Nanobody variants against a ribonuclease P protein

The starting design is a 124-residue nanobody that sits with its long CDR3 loop along a strand of the target, the protein component of ribonuclease P from Halanaerobiales. All structures and effects on binding here are a computer model's best guesses, and none has been measured.

Target sequence: MDNKDESFPKSERLTKTHQFQQVYNHGYSIANNLIVMYMLKKKQKQRRIGFSVSKKIGNAVVRNRIKRILKEIYRRNKNKLITNIDLVLIGRKRISDSSYQEIKRAVFDLFEQAKII

Starting binder sequence: EVQLVESGGGLVQPGGSLRLSCAASGFTISSSFMSWVRQAPGKGLEWIGKINSKGEIDYNPSLKSLVTISRDNSKNTLYLQMNSLRAEDTATYYCAKIEIIQIGDDEVEVETYWGQGTTVTVSS

A model of the two together, with the target as the first chain:
Amino acid sequence: MDNKDESFPKSERLTKTHQFQQVYNHGYSIANNLIVMYMLKKKQKQRRIGFSVSKKIGNAVVRNRIKRILKEIYRRNKNKLITNIDLVLIGRKRISDSSYQEIKRAVFDLFEQAKII
Amino acid sequence: EVQLVESGGGLVQPGGSLRLSCAASGFTISSSFMSWVRQAPGKGLEWIGKINSKGEIDYNPSLKSLVTISRDNSKNTLYLQMNSLRAEDTATYYCAKIEIIQIGDDEVEVETYWGQGTTVTVSS
């Protein structure tokens, strides 16, 4: 029954390589020890976000877990973010050793630093 | 559009064998990074193994003696052969295509496409 309050529809997703590349190549980045965040401001009020992970963090199951955690943090808190932006979050190697709460803190530290929250 | 359709699951007796298939469309398996993963009822995901774009295969050490990954590039299909099946091998089996880009000196997974899964039941 968990079906809409925390949705992540296709219109909010960066899924194609060139979409990620645009944000990476033309965006502004900040980082901490767990996450790199790339940001590309835009005029449209249709935020898109991509979740990605370094291959260094582990196998496909480990990477899937981290991407799911990042998506959950975003979905539960997306109403707090500005809408005229595209975002890419990249989980760094050390993120696999971190708890959900440590990852959430690291994400929010970047959101606050970027003033998009 | 990337699509993955697993098939070949079903009911099998302990000690039996099954070959699962993952039919791919919208991309070419021979140039892709692919993985097999399973999920037993009420359990987390368990990685089975992967095949890279060069055809190199890597397995979960705990399953290595029980499974074989292969592909048929002419049919654009990935396979998982499973032997000597036990009740604990009851699970939904998924194949995945992993999209990777280069960012600086790092390879970064930007997307994973999952199939719907095929269910294997090993029943005594």

Residues are numbered sequentially along each chain, without an antibody numbering scheme. The binder's Glu107 and Glu109 pair backbone to backbone with the target's Lys55 and Val53, and other CDR3 residues reach the helix carrying the target's Thr17, Phe20 and Tyr24. The binder's framework residues Val37, Leu45 and Trp47 gather around the target's Val61.

1. Do I100A, I103V and V110I together make this a better or a worse binder? A better one, by prediction, and it becomes the working design. In CDR3, Ala100 gives up most of the packing on the target's Lys55, while Val103 keeps the target's Tyr24 and adds Tyr38. Ile110 stays on the target's Phe20 and trades Ser52 for Thr17. The binder's Ile101 and Asp106 also gain packing on the target's Tyr24 and Ser54, respectively. The loop may fit more snugly, but no single edit can take the credit.

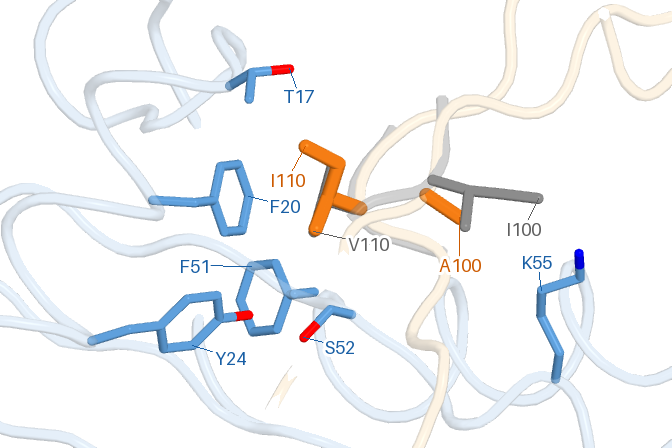
V110I and I100A are shown near the target's Thr17, Phe20 and Lys55, with old side chains gray, new ones orange and target residues blue. Here and below, any dashes link polar atoms that lie close in one sampled model; the discussion ignores those that don't recur across predictions.

2. Is the binder worse after E111I than the working design is? Yes, it is predicted to bind far worse. Glu111 in CDR3 only grazes the target's Thr15 and Lys67, yet the mutant cannot be placed reliably. Such light contacts do not explain the loss, though an acidic side chain may suit this basic neighborhood better than a hydrophobic one.

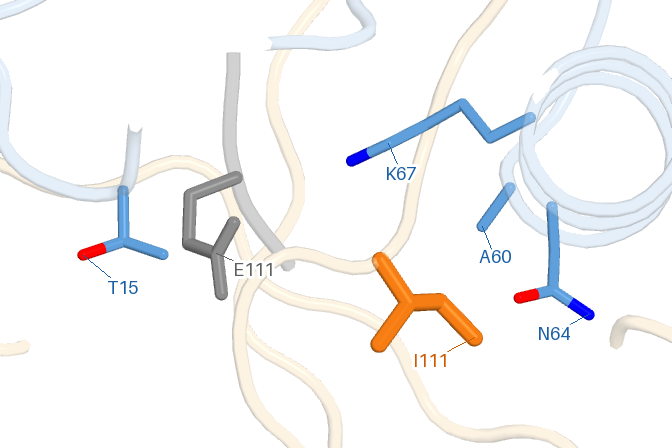
E111I is overlaid on the working design's pose near the target's Thr15, Asn64 and Lys67.

3. Hypothetically, would E56S make the binder worse at binding the target or better? Better, in the model, and the edit is carried forward. Neither glutamate nor serine at this CDR2 position keeps a steady contact with the target, so the contacts leave the gain unexplained.

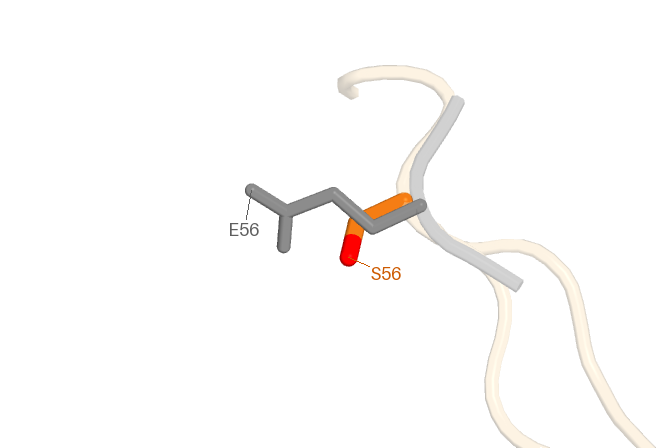
E56S is shown with no target residue close enough to draw.

4. What is the verdict on A100I: tighter, looser or the same binding? About the same is predicted, so Ala100 stays. Isoleucine restores packing on the target's Lys55, which alanine only brushes, but that extra contact brings no evident benefit. This suggests that the first mutant owed its gain more to its other edits.

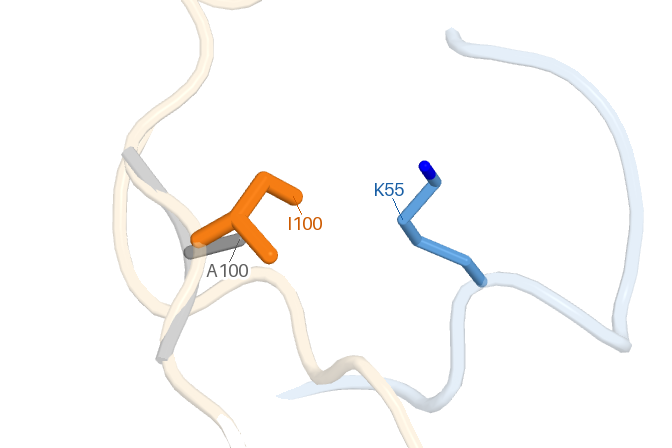
A100I is shown beside the target's Lys55.

5. Is E109Q worth making? Probably not, as binding is predicted to fall sharply. Glu109 in CDR3 pairs with the backbone of the target's Val53, lies against Val53 and Arg63, and forms salt bridges with Arg63 and Lys67. With glutamine, no dependable pose emerges. Glutamine has nearly the same shape and could make the same backbone bond, which points to the negative charge as the missing ingredient.

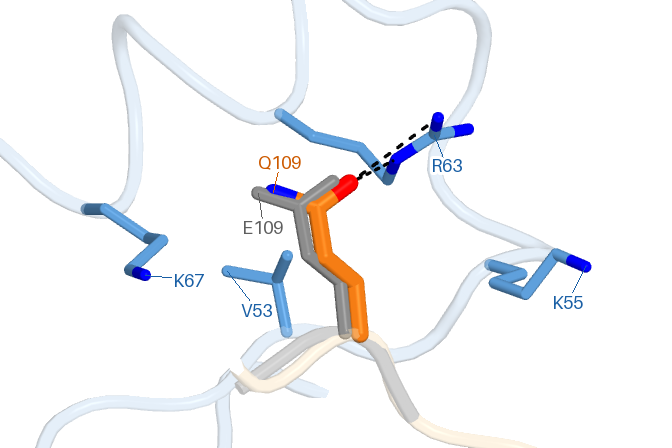
E109Q is shown among the target's Val53, Lys55, Arg63 and Lys67.

6. Does V103N turn this into a better or a worse binder? A far worse one, the model predicts. The binder's Val103 rests against the target's Tyr24 and Tyr38, whereas the mutant has no convincing placement. Asparagine is close to valine in size, but its amide needs hydrogen-bond partners and probably makes a poor substitute against these aromatic rings.

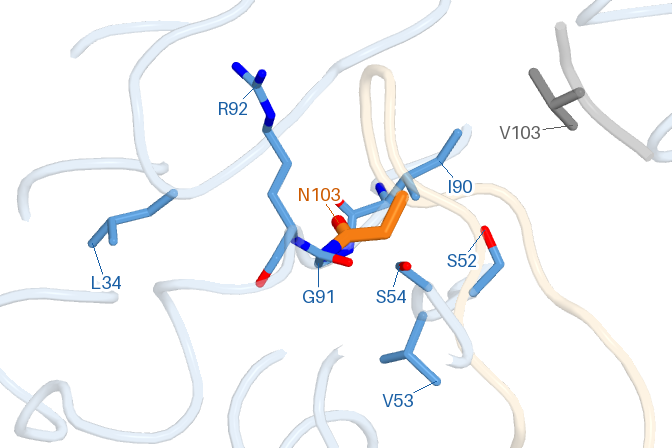
V103N is overlaid on the working design's pose near the target's Leu34, Ser52 and Ile90.

7. Does I110N leave the binder worse than the working design? Yes, its computed binding is far worse. Ile110 in CDR3 nestles against the target's Thr17 and Phe20, and its backbone hydrogen-bonds to the target's Lys67. With asparagine, the pose becomes uncertain. Both valine and isoleucine pack here, so this patch appears to call for a nonpolar side chain.

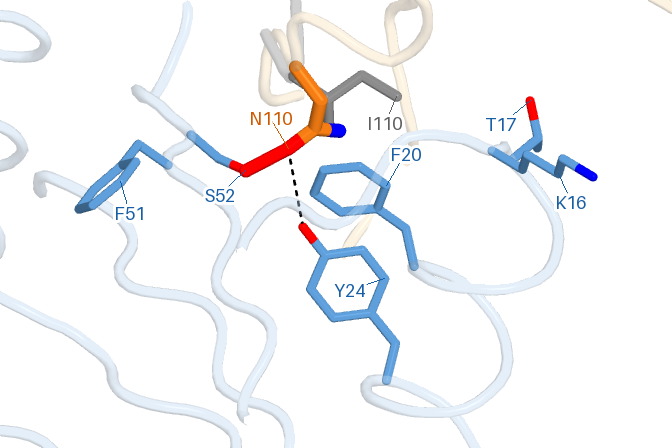
I110N is shown near the target's Thr17, Phe20 and Ser52.

8. Would F33D, I101M and D106I together make binding worse or better? Neither, by prediction, and the working design is unchanged. In CDR1, Asp33 replaces packing on the target's Lys55 and Arg63 with a salt bridge to Lys55. In CDR3, Met101 extends contact from the target's Thr17 to Gln21 and Tyr24, while Ile106 still touches the target's Ser54 but loses the hydrogen bond to it. An even result like this could hide gains and losses that cancel.

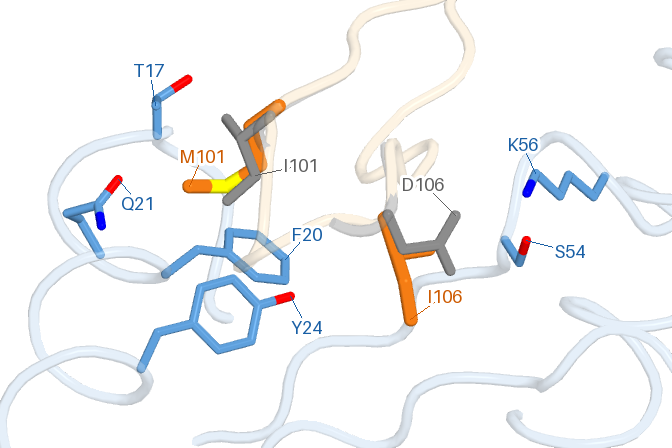
I101M and D106I are shown with the target's Thr17, Gln21, Tyr24 and Ser54.

9. Is binding tighter, looser or the same with E107F? Much looser, as modelled. Phe107 in CDR3 retains both the backbone hydrogen bond and the packing that glutamate makes with the target's Lys55, but it cannot form the salt bridge. The charge pairing therefore seems to be what counts, and an aromatic ring does not replace it.

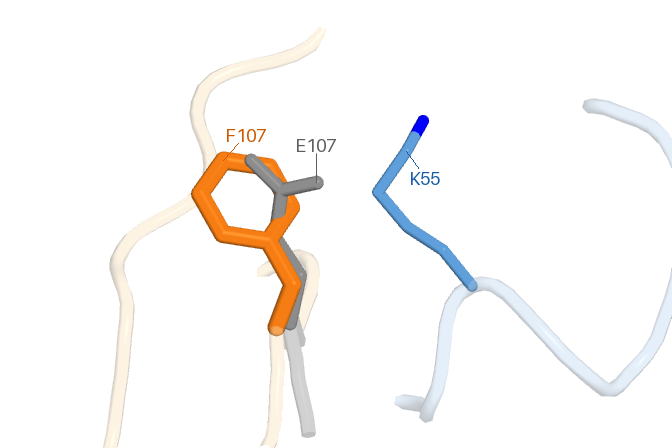
E107F is shown beside the target's Lys55.

10. Are E99Y, D106Q and E109W worth trying together? Probably not, since a large drop in binding is predicted. The original CDR3 residues provide hydrogen bonds to the target's Thr17 and Ser54 and salt bridges to its Arg63 and Lys67. With larger, neutral side chains in their place, the model finds no trustworthy pose. Losing Glu109 could be enough, judging by E109Q, but the effects cannot be separated.

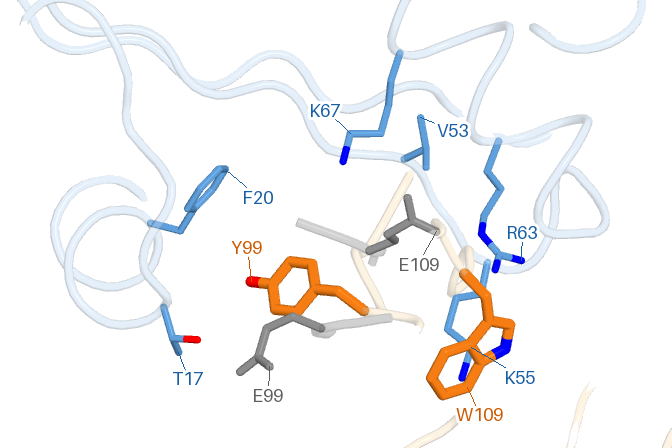
E109W and E99Y are overlaid on the working design's pose near the target's Thr17, Arg63 and Lys67.

11. Would V103Y give a better or a worse binder? A far worse one is predicted. The binder's Val103 fits against the target's Tyr24 and Tyr38, but the tyrosine mutant cannot be positioned with confidence. A large ring may crowd the site. Taken with V103N, this suggests a preference for a compact aliphatic side chain, even beside aromatic partners.

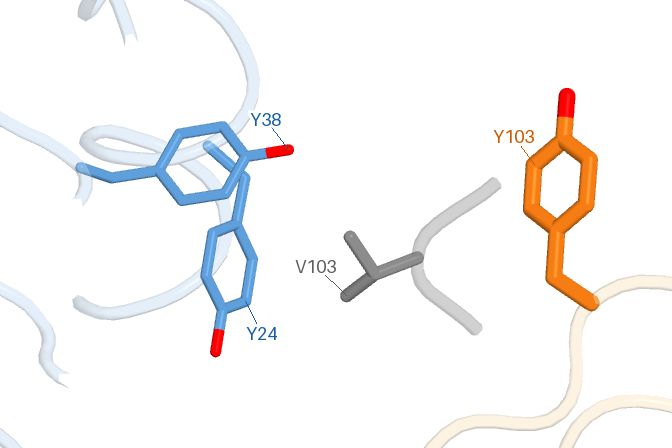
V103Y is overlaid on the working design's pose beside the target's Tyr24 and Tyr38.

12. After E107R, E109Q and E111W, is the binder worse than the working design? Yes, it is expected to bind far worse, and it sits differently. The salt bridges to the target's Lys55, Arg63 and Lys67 disappear, and the binder's Arg107 finds no lasting partner. Gln109 instead makes backbone hydrogen bonds to the target's Ser29 and Tyr38, while Trp111 lies on the target's Tyr28 and Ser29 and pairs with the latter's backbone. These new contacts apparently cannot make up for the lost charge pairing.

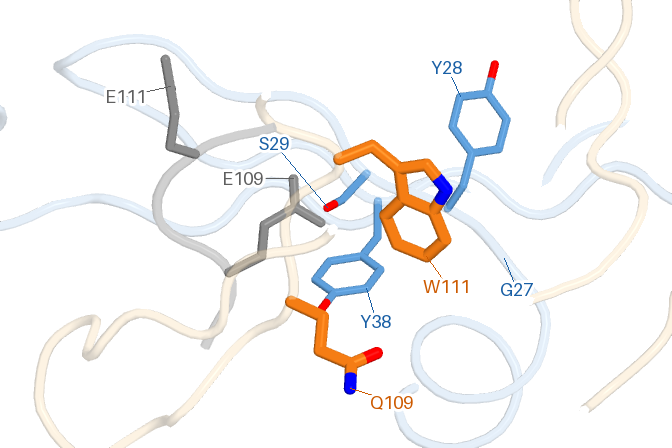
E109Q and E111W are shown with the binders superimposed near the target's Tyr28, Ser29 and Tyr38.

13. If the binder carried D106G, would it bind worse or better? Far worse, in the prediction. Asp106 in CDR3 rests on the target's Ser54 and hydrogen-bonds to it, whereas Gly106 merely skims the target's Thr15 in an altered pose. Isoleucine is tolerated here in mutant 8, albeit alongside other edits, so lost packing or added loop flexibility is a likelier cause than lost charge alone.

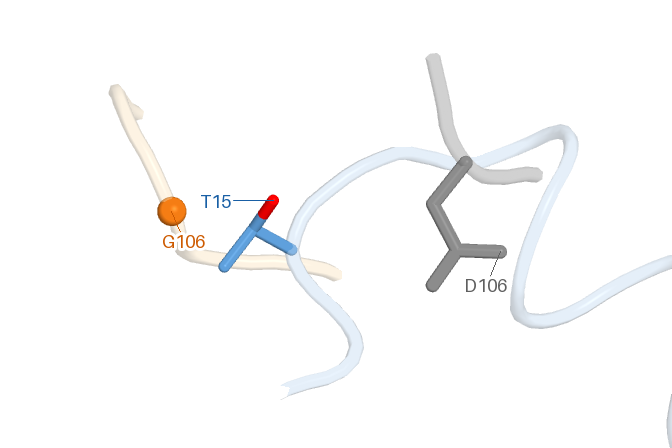
D106G is shown with the binders superimposed near the target's Thr15.

14. What is the verdict on A100Q, I101Q and V108H: tighter, looser or the same? Much looser binding is predicted. Beforehand, the binder's Ala100 grazes the target's Lys55, Ile101 leans on its Thr17, and Val108 sits on its strand residues Ser52, Val53 and Ile90. The mutant has no reliable pose. Polar replacements may spoil this packing, although no one edit can be blamed.

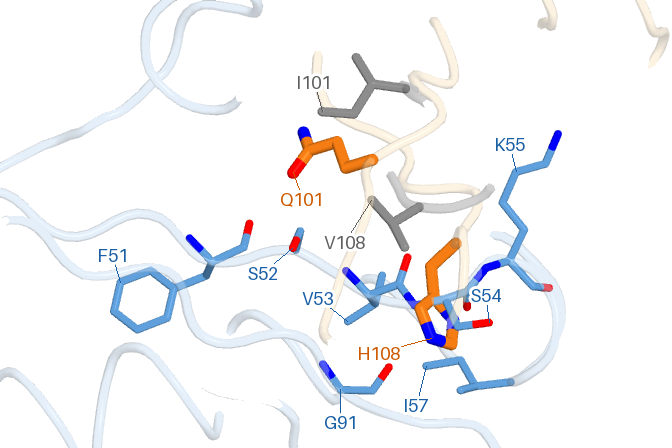
V108H and I101Q are overlaid on the working design's pose near the target's Ser52, Val53 and Lys55.

15. Is F33D worth making by itself? Probably, yes. A gain in binding is predicted, and the edit joins the working design. Phe33 in CDR1 lies against the target's Lys55 and Arg63, while Asp33 forms a salt bridge with Lys55, plausibly a better match for this positive patch. The result also implies that I101M and D106I, taken together, offset this benefit in mutant 8.

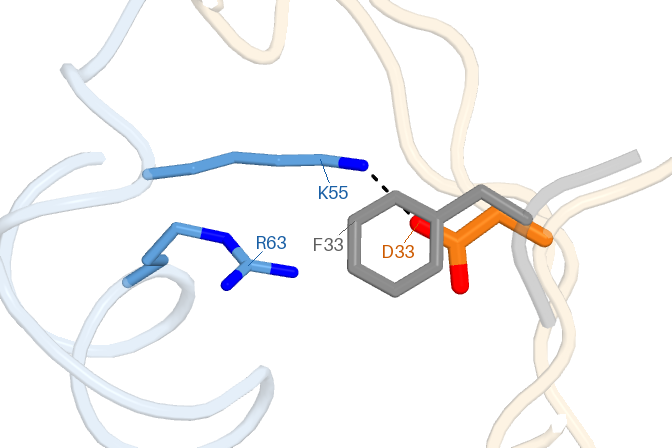
F33D is shown beside the target's Lys55 and Arg63.

16. Do V103P, G104A and E111A make a better or a worse binder? A far worse one, as computed. In the working design, Val103 packs against the target's Tyr24, Gly104 brushes that ring, and Glu111 lightly touches the target's Lys67. The mutant's placement is uncertain. Proline and alanine may restrict how CDR3 turns, and E111A removes a charge, but their shares of the loss are unknown.

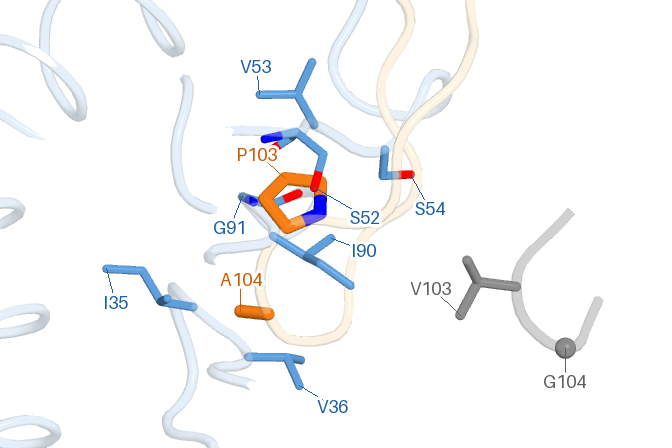
V103P and G104A are overlaid on the working design's pose near the target's Val36, Ser52 and Ile90.

17. Is the binder worse off with I101R, D106N and E111D? Yes, predicted binding is far worse, with no credible pose. In the working design, Ile101 contacts the target's Thr17, Asp106 bonds to its Ser54 and rests on its Lys56, and Glu111 just reaches its Lys67. The edits make CDR3 less negative and shorten the acid at 111, which may jointly weaken its match to a basic surface.

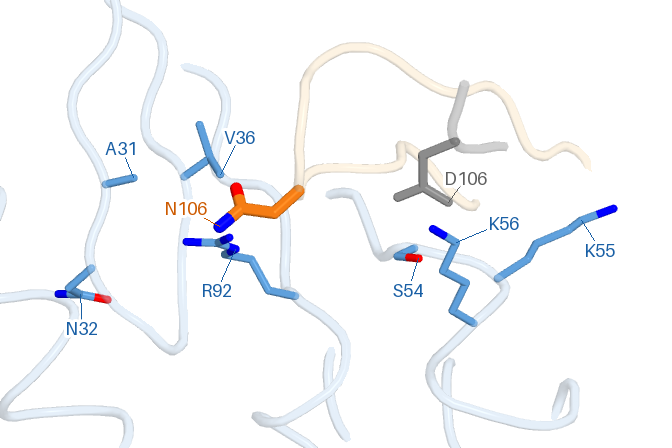
D106N is overlaid on the working design's pose near the target's Ser54, Lys56 and Arg92.

18. Hypothetically, would E99R, A100V and G104M make binding worse or better? Far worse, the model says, and the pose changes. The binder loses Glu99's hydrogen bond to the target's Thr17 and Gly104's slight contact with its Tyr24, and neither Arg99 nor Met104 finds a steady partner. Position 100 leaves the target's Lys55 to pack, as valine, on its Thr17 and Tyr24. Reversed charge and added bulk may both contribute.

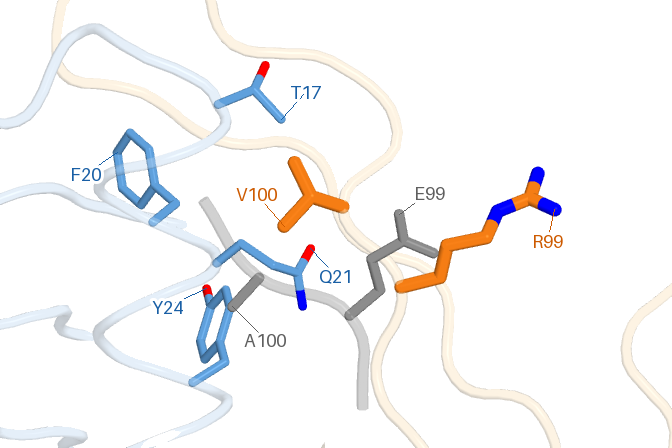
A100V and E99R are shown with the binders superimposed near the target's Thr17, Phe20 and Tyr24.

The best design overall is mutant 15, which carries F33D, E56S, I100A, I103V and V110I. It is predicted to bind far better than the start, and its interface is modelled with confidence.

Final binder sequence: EVQLVESGGGLVQPGGSLRLSCAASGFTISSSDMSWVRQAPGKGLEWIGKINSKGSIDYNPSLKSLVTISRDNSKNTLYLQMNSLRAEDTATYYCAKIEAIQVGDDEVEIETYWGQGTTVTVSS

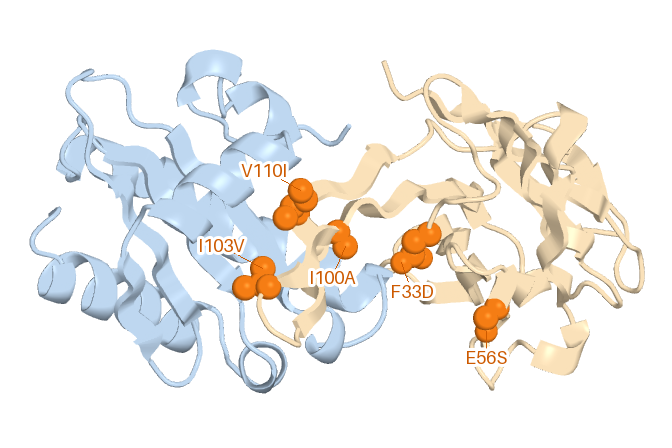
The whole final complex is shown with the target pale blue, the binder pale orange and the side chains that differ from the start as orange spheres.

Against this target, the predictions favor an acidic binder whose CDR3 pairs with the backbone at the target's Val53 and Lys55. The binder's Glu107 and Asp33 meet the charge of that lysine, and Glu109 meets the target's Arg63 and Lys67. The binder's Glu111 is worth keeping despite its light contact, and Ser56 is favored for reasons the contacts do not reveal. Glu99 and Asp106 supply hydrogen bonds to the target's Thr17 and Ser54, though neither bond is shown to be essential.

Between the charges, the predictions favor modest aliphatic side chains: Val103 against the target's Tyr24, and Ile110 against its Thr17 and Phe20. The binder's Ile101 and Val108 fit that pattern but are varied only in combinations, and position 100 accepts alanine or isoleucine. Its framework residues Val37, Leu45, Trp47 and Trp114 cover the target's Asn59, Val61 and Asn64 and remain untested. The changes to avoid in the binder are removing the acid at 107, 109 or 111, putting a polar residue at 103 or 110 or a bulky ring at 103, and placing glycine at 106.